Interviewer: The target is YdeE, a predicted transcriptional regulator from Rhodoferax: MTTIFPPRLVQLAQPKQLAGIRTRTSNADEATPATGKIPALWGRFFSERVAQSVPGYTPQSALYGVYSGYASDAHGAYDLTAAVLSDTVPDGLVGSTVPAGEYLVFEGQGAMPATVVAVWGAVWQYFADAPAHPRTYAADFEEYSGDGRVAVYIGVQA

The starting design is a nanobody, numbered sequentially along its chain: QVQLVESGGGSVQAGGSLRLSCAASGRDFSLYNMAWFRQAPGKERENVAVILAYDGSTYYAESVKGRFTISRDNAKNTVYLQMNSLKPEDTAVYYCAARAPHYIGSYLGGYYDYWGQGTQVTVSS

Predicted complex (target, then binder):
Amino acid sequence: MTTIFPPRLVQLAQPKQLAGIRTRTSNADEATPATGKIPALWGRFFSERVAQSVPGYTPQSALYGVYSGYASDAHGAYDLTAAVLSDTVPDGLVGSTVPAGEYLVFEGQGAMPATVVAVWGAVWQYFADAPAHPRTYAADFEEYSGDGRVAVYIGVQA
Amino acid sequence: QVQLVESGGGSVQAGGSLRLSCAASGRDFSLYNMAWFRQAPGKERENVAVILAYDGSTYYAESVKGRFTISRDNAKNTVYLQMNSLKPEDTAVYYCAARAPHYIGSYLGGYYDYWGQGTQVTVSS
Repeated sequence: MTTIFPPRLVQLAQPKQLAGIRTRTSNADEATPATGKIPALWGRFFSERVAQSVPGYTPQSALYGVYSGYASDAHGAYDLTAAVLSDTVPDGLVGSTVPAGEYLVFEGQGAMPATVVAVWGAVWQYFADAPAHPRTYAADFEEYSGDGRVAVYIGVQA
Repeated sequence: QVQLVESGGGSVQAGGSLRLSCAASGRDFSLYNMAWFRQAPGKERENVAVILAYDGSTYYAESVKGRFTISRDNAKNTVYLQMNSLKPEDTAVYYCAARAPHYIGSYLGGYYDYWGQGTQVTVSS
């Protein structure tokens, strides 16, 4: 049912440019409903038809969750941007840039949430003990391409 | 699918201690954030304690800090709530809850994905 693929090292030769909506949060804030922000961000993304407002969006376009603006590492504050690829930023939206560079890609296929849970579990396991490729914390992102596929890209040092 | 079953509730005098357990059946809990909630008669359900899957960080409501400790044993798929220095105000039904890491679909449904049936804790003077 759920398939998790071995992680792959990928070079992004060019930055990704994205447009969407953003919130600033932390894992501490997300621990409780009173302070959590991520579910509301995605809820707004869909209810306001954010993706559909971006030039070039089609039903085949992937949707992105971009983690950036890290205050420190995964324990600190960060930005999450719910977005689609776009070279332009419509009024009322914000832009996000994923830098060119090296990324470890953790991919899964299957029903949600089990698949995305397992993919993030693989990320945590990989980086838990002296990883071959330390994280940069410049930008990381989730890519949702439909069909039950999710890929998590983690920025790493060369 | 995750099913959660609480145990360890009961009656205790003020100043006493109880340990609640939350056993999972089905999937491995190691990837889920776990929480305890409680609901006293006539009050809204409140978050009591949270333990994160990623790094084991814990968070507590102000009313229980220093008295309650959440912990987890991933080998046994069990979450615990150690409750010390109990007060009559702690009387409530206690619920275990599990939450997947947030993702694009997290806005559908409640903030926590799975809930137990609850276990009663009664603290008397």

How does it sit?

Designer: CDR3 lies against the target's helices around Glu30, Pro39, Trp42 and Val117, reaching Leu63 and Tyr144 on the strands. CDR1 and CDR2 meet target Trp124, with CDR2 extending to Asn27 and His75. All structures and outcomes here are computed, with each mutation's effect inferred from a modelled interface rather than measured.

Interviewer: Binder Tyr32 grazes target Val117, while binder Tyr111 hydrogen-bonds to Glu30's side chain and backbone and rests on Thr32, Pro33, Gly36 and Pro39. Does binding survive p.Tyr32Asn/p.Tyr111Ser intact?

Designer: No, predicted binding weakens sharply, and no reliable pose emerges. Serine probably cannot span the surface Tyr111 covers, though either mutation could be responsible. The start remains the incumbent, our best design so far.

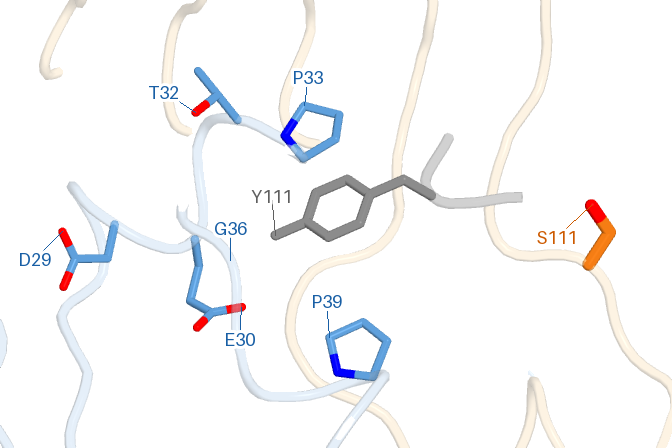
Here p.Tyr111Ser is overlaid on the earlier pose near Glu30, Pro33 and Pro39, with the old side chain gray, the new one orange and target residues blue. In every panel, a dashed line is a polar contact in that particular model; the text goes by what most predictions agree on, which may be fewer bonds.

Interviewer: Binder Tyr54 touches target Ala74, His75 and Trp124; binder Tyr112 rests on Pro33 and hydrogen-bonds to Ala31's backbone. True or false: p.Tyr54Lys/p.Tyr112Trp binds about as well as the incumbent?

Designer: False; it is predicted to bind far worse, with no dependable placement. Lysine gives up an aromatic face and tryptophan lacks the hydroxyl, but their effects cannot be separated.

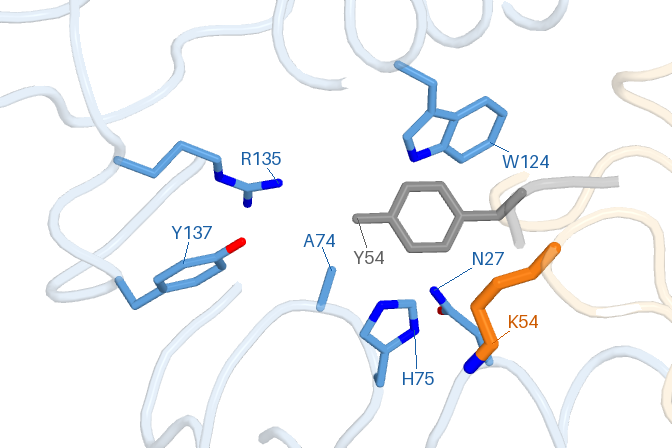
The p.Tyr54Lys site is shown with target Ala74, His75 and Trp124.

Interviewer: Binder Pro101 sits against target Val117 and Trp124. Does p.Pro101Gly improve on the incumbent?

Designer: No, predicted binding declines steeply and the pose becomes uncertain. Glycine removes a nonpolar ring and frees the backbone, so CDR3 likely loses both contact and rigidity.

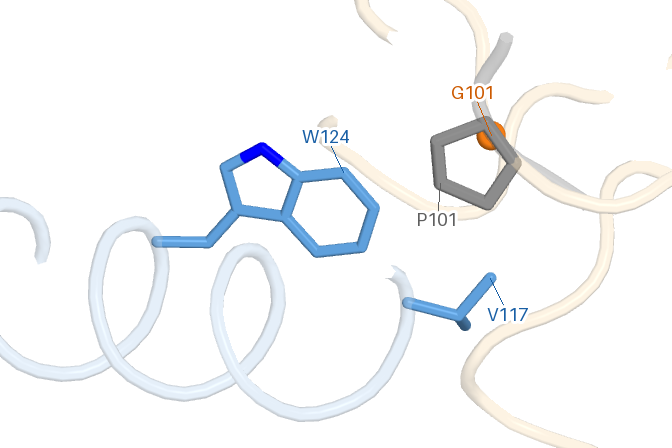
Target Val117 and Trp124 appear beside p.Pro101Gly.

Interviewer: Binder Arg99 hydrogen-bonds to target Glu30's backbone. Binder His102 hydrogen-bonds to Glu30 and touches it, Ile38 and Pro39. Which way does p.Arg99Lys/p.His102Asn shift affinity?

Designer: Upward; predicted affinity rises greatly, and this becomes the incumbent. Lys99 only brushes Glu30, Asn102 keeps the hydrogen bond and the Ile38 and Pro39 contacts, and binder Ala100 now meets target Pro113. Smaller side chains may let the loop settle better, but neither mutation can be credited alone.

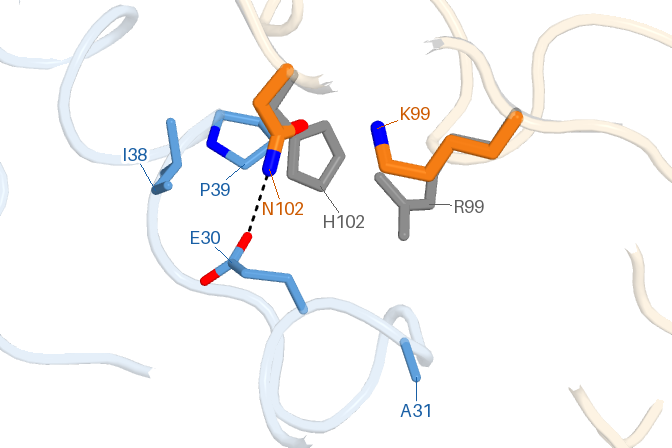
The pair p.Arg99Lys/p.His102Asn is drawn with target Glu30, Ala31, Ile38 and Pro39.

Interviewer: Binder Ser106 touches target Pro39. Would p.Ser106Gly bind less well than the incumbent?

Designer: Yes, far less well in the prediction, without a convincing pose. One small contact hardly explains that; glycine may also loosen the loop.

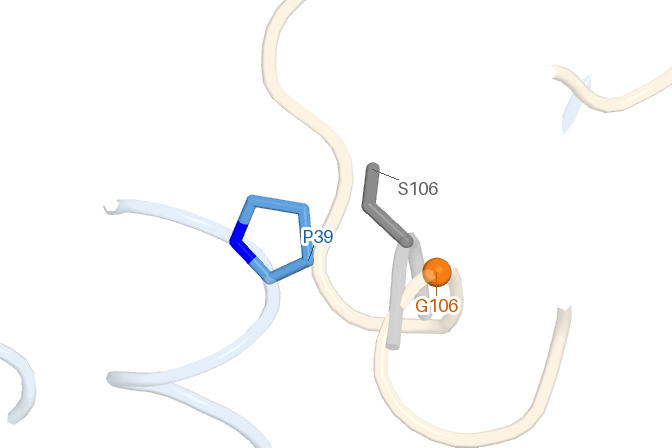
Target Pro39 is shown next to p.Ser106Gly.

Interviewer: Binder Ile104 nestles among target Trp42, Phe46, Leu63 and Tyr144, and its backbone hydrogen-bonds to Tyr144. Does binding survive p.Ile104Leu intact?

Designer: No, modelled binding weakens drastically, and the complex has no trustworthy arrangement. Leucine is the same size and similarly hydrophobic but branches farther from the backbone, so this pocket seems to select for shape.

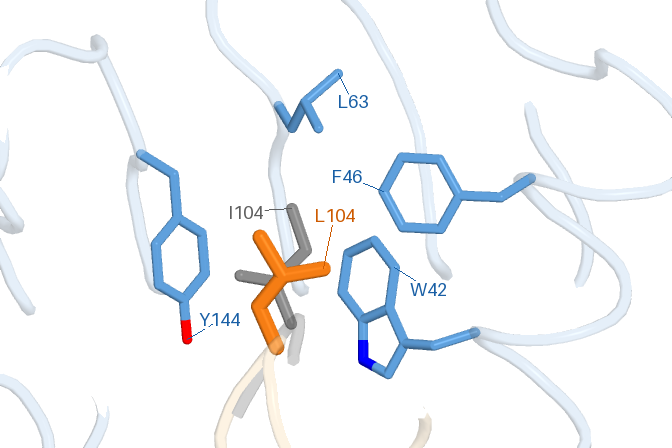
Target Trp42, Phe46, Leu63 and Tyr144 surround p.Ile104Leu.

Interviewer: Binder Tyr54 lies against target Ala74, His75 and Trp124. Suppose I claim p.Tyr54Trp and the incumbent bind about equally. True or false?

Designer: False; the variant is predicted to bind better and takes over as incumbent, keeping Lys99 and Asn102. Trp54 holds those contacts and adds target Asn27, although binder Asp55 stops packing against His75. The broader ring plausibly covers this patch more fully.

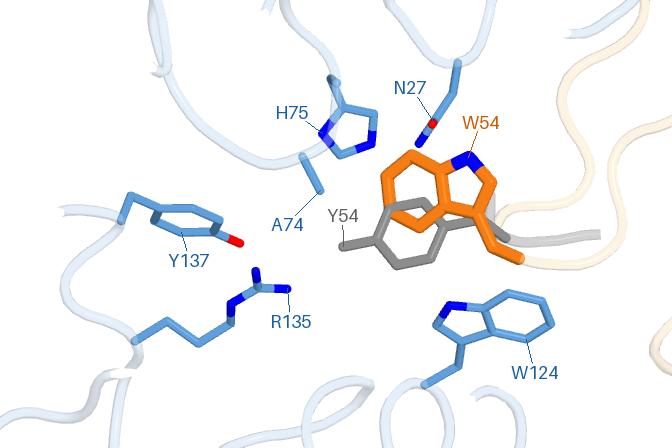
The p.Tyr54Trp site is drawn with target Asn27, Ala74, His75 and Trp124.

Interviewer: Binder Tyr59 touches target Ala28, and binder Asn102 hydrogen-bonds to Glu30 beside Ile38 and Pro39. Is binding improved with p.Tyr59Asp/p.Asn102Phe?

Designer: No, predicted binding falls far below the incumbent's, with no credible pose. Phenylalanine's side chain cannot hydrogen-bond to Glu30, and aspartate puts a charge where a ring met alanine. Either could matter.

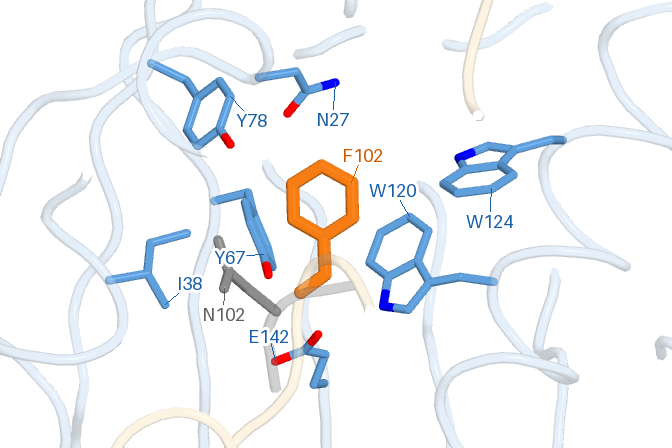
This view shows p.Asn102Phe with target residues including Ile38, Trp120 and Glu142.

Interviewer: Binder Asn102 and Tyr111 both hydrogen-bond to target Glu30 and touch Pro39. In which direction does p.Asn102Ser/p.Tyr111Phe move affinity?

Designer: Downward; expected affinity drops heavily, and the placement is unresolved. Serine may be too short to reach Glu30, and phenylalanine has no hydroxyl, so the pair could undo that polar anchor from two sides.

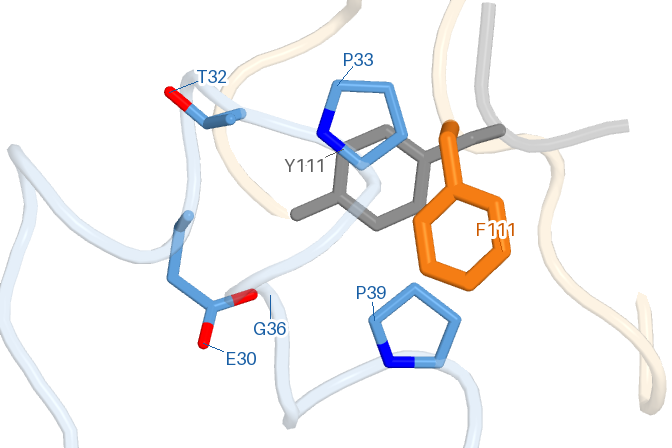
Target Glu30, Thr32, Pro33, Gly36 and Pro39 are drawn around p.Tyr111Phe.

Interviewer: Binder Leu52 contacts target Asn27 and Ala31, while binder Ile104 fills the pocket of Trp42, Phe46, Leu63 and Tyr144. Would p.Leu52Ile/p.Ile104Val bind less well than the incumbent?

Designer: Yes, the prediction is much weaker. Ile52 only skims its partners, and Val104 keeps the backbone hydrogen bond but no longer reaches Leu63. Binder Leu31 and Ala53 lose target Trp124, Trp54 trades Ala74 for Trp120, and Asp55 regains His75. An underfilled pocket and a shifted CDR2 may both contribute.

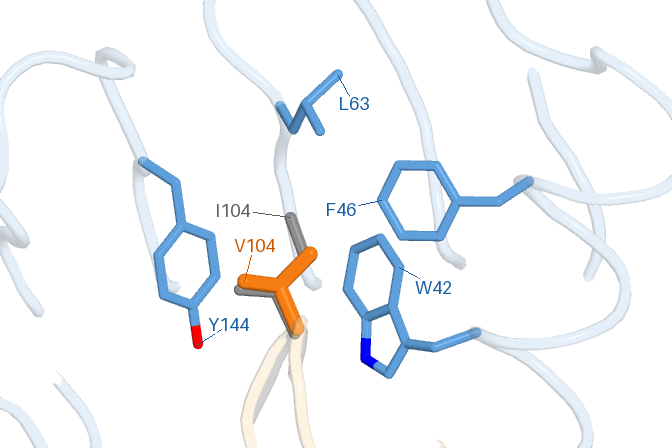
The p.Ile104Val site is shown among target Trp42, Phe46, Leu63 and Tyr144.

Interviewer: In the incumbent, binder Tyr32 rests on target Val117. Does binding come through p.Tyr32Phe intact?

Designer: No, computed binding weakens severely, leaving no firm pose. Only a hydroxyl is removed, and it has no apparent hydrogen bond to the target, so the contacts don't explain this.

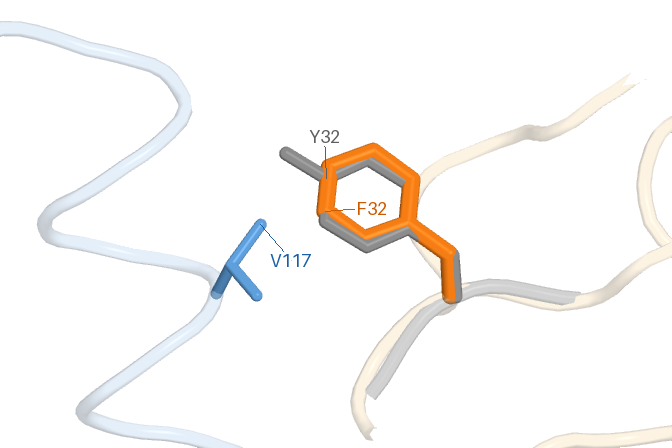
Here p.Tyr32Phe is superimposed on the earlier pose beside target Val117.

Interviewer: Binder Trp54 contacts target Asn27, Ala74, His75 and Trp124; binder Tyr103 lies on Met112, Pro113 and Val116. True or false: p.Trp54Tyr/p.Tyr103Phe roughly matches the incumbent?

Designer: False; predicted binding is far worse, with no settled pose. The previous incumbent docks with Tyr54 and differs from this design only at 103, which points to the missing Tyr103 hydroxyl. Its nonpolar contacts don't reveal why that should matter.

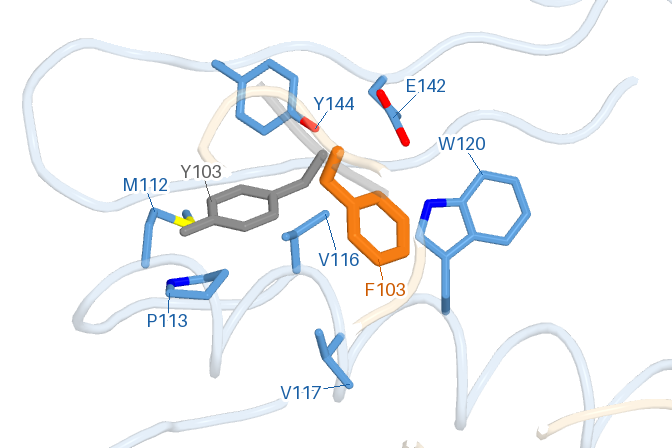
The p.Tyr103Phe site appears with target Met112, Pro113, Val116, Glu142 and Tyr144.

Interviewer: Binder Ala53 touches target Trp124. Compared with the incumbent, does p.Ala53Tyr bind better?

Designer: No, predicted binding declines. Tyr53 touches Trp124 and adds a hydrogen bond to it, but binder Leu31 and Pro101 both lose that tryptophan. The bulky ring seems to displace neighbours worth more than its new bond.

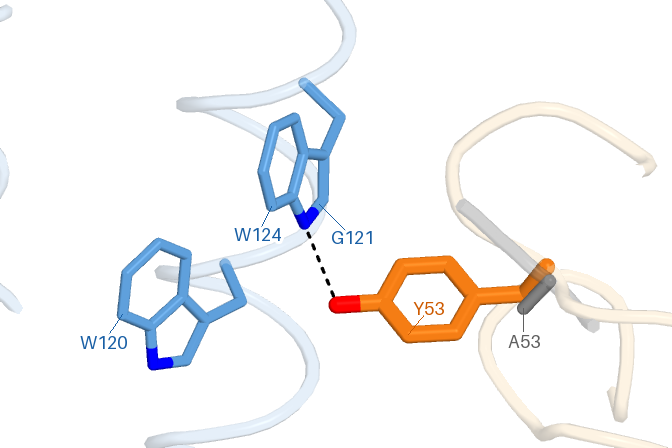
Target Trp120, Gly121 and Trp124 are shown near p.Ala53Tyr.

Interviewer: Binder Leu31 covers target Val117, Gly121 and Trp124, and binder Tyr107 covers Pro39, Trp42, Gly43 and Phe46. Where does p.Leu31Gln/p.Tyr107Arg send affinity?

Designer: Downward, by a large predicted margin. Gln31 loses Trp124 and Arg107 retains only a glancing contact with Pro39, though binder Leu108 picks up target Ala40. Both mutations put polar groups on largely nonpolar helix faces, a likely mismatch.

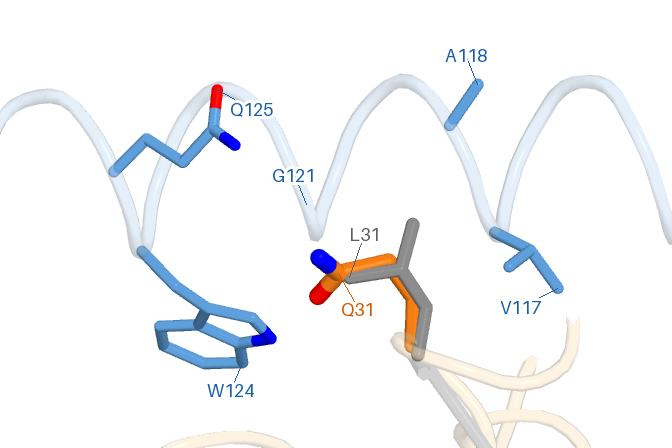
The p.Leu31Gln site is drawn with target Val117, Gly121 and Trp124.

Interviewer: Binder Ser106 meets target Pro39; binder Tyr112 touches Pro33 and hydrogen-bonds to Ala31's backbone. Would p.Ser106Tyr/p.Tyr112Phe bind less well than the incumbent?

Designer: Yes, much less well by prediction, and no pose is secure. Tyr106 may crowd Pro39, and Phe112 lacks the hydroxyl that presumably bonds to Ala31. Their shares are unknown.

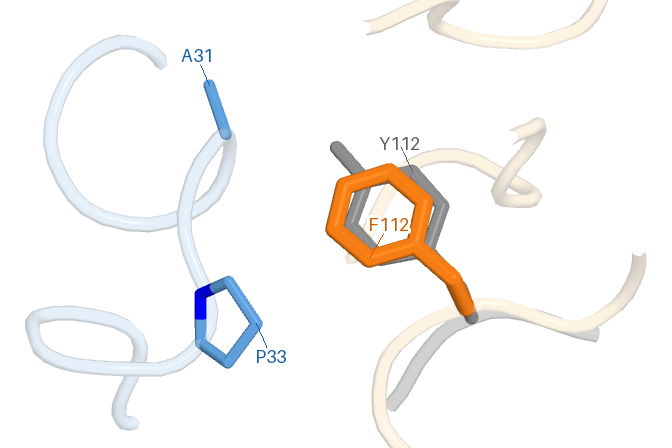
Target Ala31 and Pro33 appear with p.Tyr112Phe.

Interviewer: Binder Ile104 occupies the Trp42, Phe46, Leu63 and Tyr144 pocket with its backbone bonded to target Tyr144, and binder Ser106 touches Pro39. Does binding survive p.Ile104Tyr/p.Ser106Asn intact?

Designer: No, predicted binding weakens greatly. Tyr104 touches the same residues but loses the hydrogen bond, and Asn106 makes no consistent contact. Binder Phe37 also loses target Pro33, and Tyr111 loses Gly36. Either larger side chain may push the loop out of position.

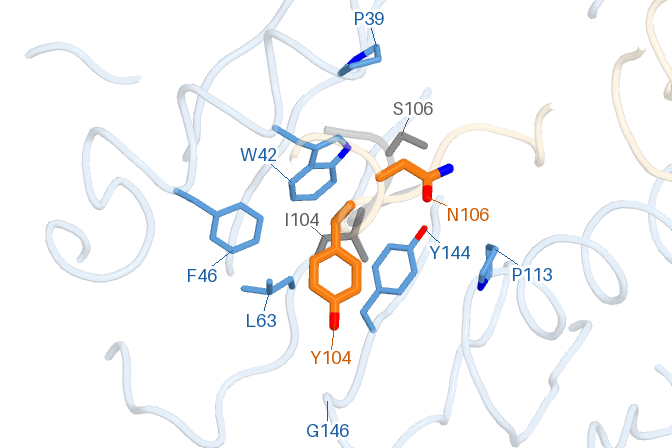
The pair p.Ile104Tyr/p.Ser106Asn is shown with target Pro39, Trp42, Phe46, Leu63 and Tyr144.

Interviewer: Which design is best overall?

Designer: The one carrying p.Tyr54Trp/p.Arg99Lys/p.His102Asn, which has a confidently modelled interface and is predicted to bind far better than the start: QVQLVESGGGSVQAGGSLRLSCAASGRDFSLYNMAWFRQAPGKERENVAVILAWDGSTYYAESVKGRFTISRDNAKNTVYLQMNSLKPEDTAVYYCAAKAPNYIGSYLGGYYDYWGQGTQVTVSS

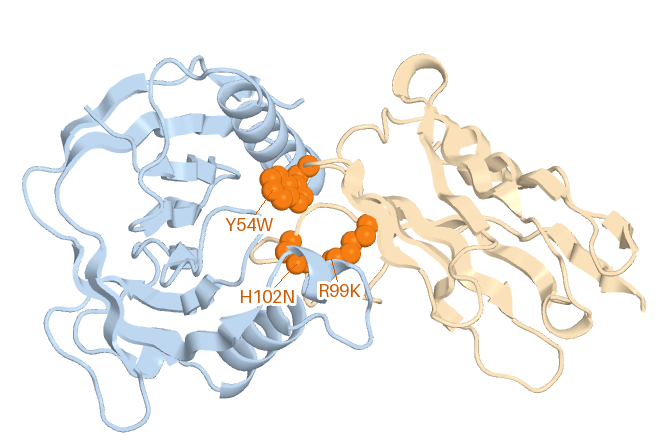
The whole final complex shows the target in pale blue, the binder in pale orange and the side chains changed from the start as orange spheres.

Interviewer: What does this target want from a binder?

Designer: The predictions favor closely fitted nonpolar contacts with a few polar anchors. In the binder's CDR3, that means isoleucine at 104 for the Trp42 pocket, proline at 101 against Val117 and Trp124, serine at 106 beside Pro39, and tyrosine at 103. Lys99 and Asn102 are favored as a pair, with Asn102 bonding to target Glu30. Elsewhere, they favor tryptophan at 54, a small alanine at 53 and tyrosine at 32.

Binder Leu31, Leu52, Tyr59 and Tyr107 supply further packing, while Tyr111 and Tyr112 bond to target Glu30 and Ala31. These look worth keeping, though the evidence comes only from paired mutations.

The predictions argue against glycine at 101 or 106, extra bulk at 53, and probably polar groups on the nonpolar helix faces. Even conservative swaps, such as leucine for Ile104 or phenylalanine for Tyr32, can carry a large predicted cost.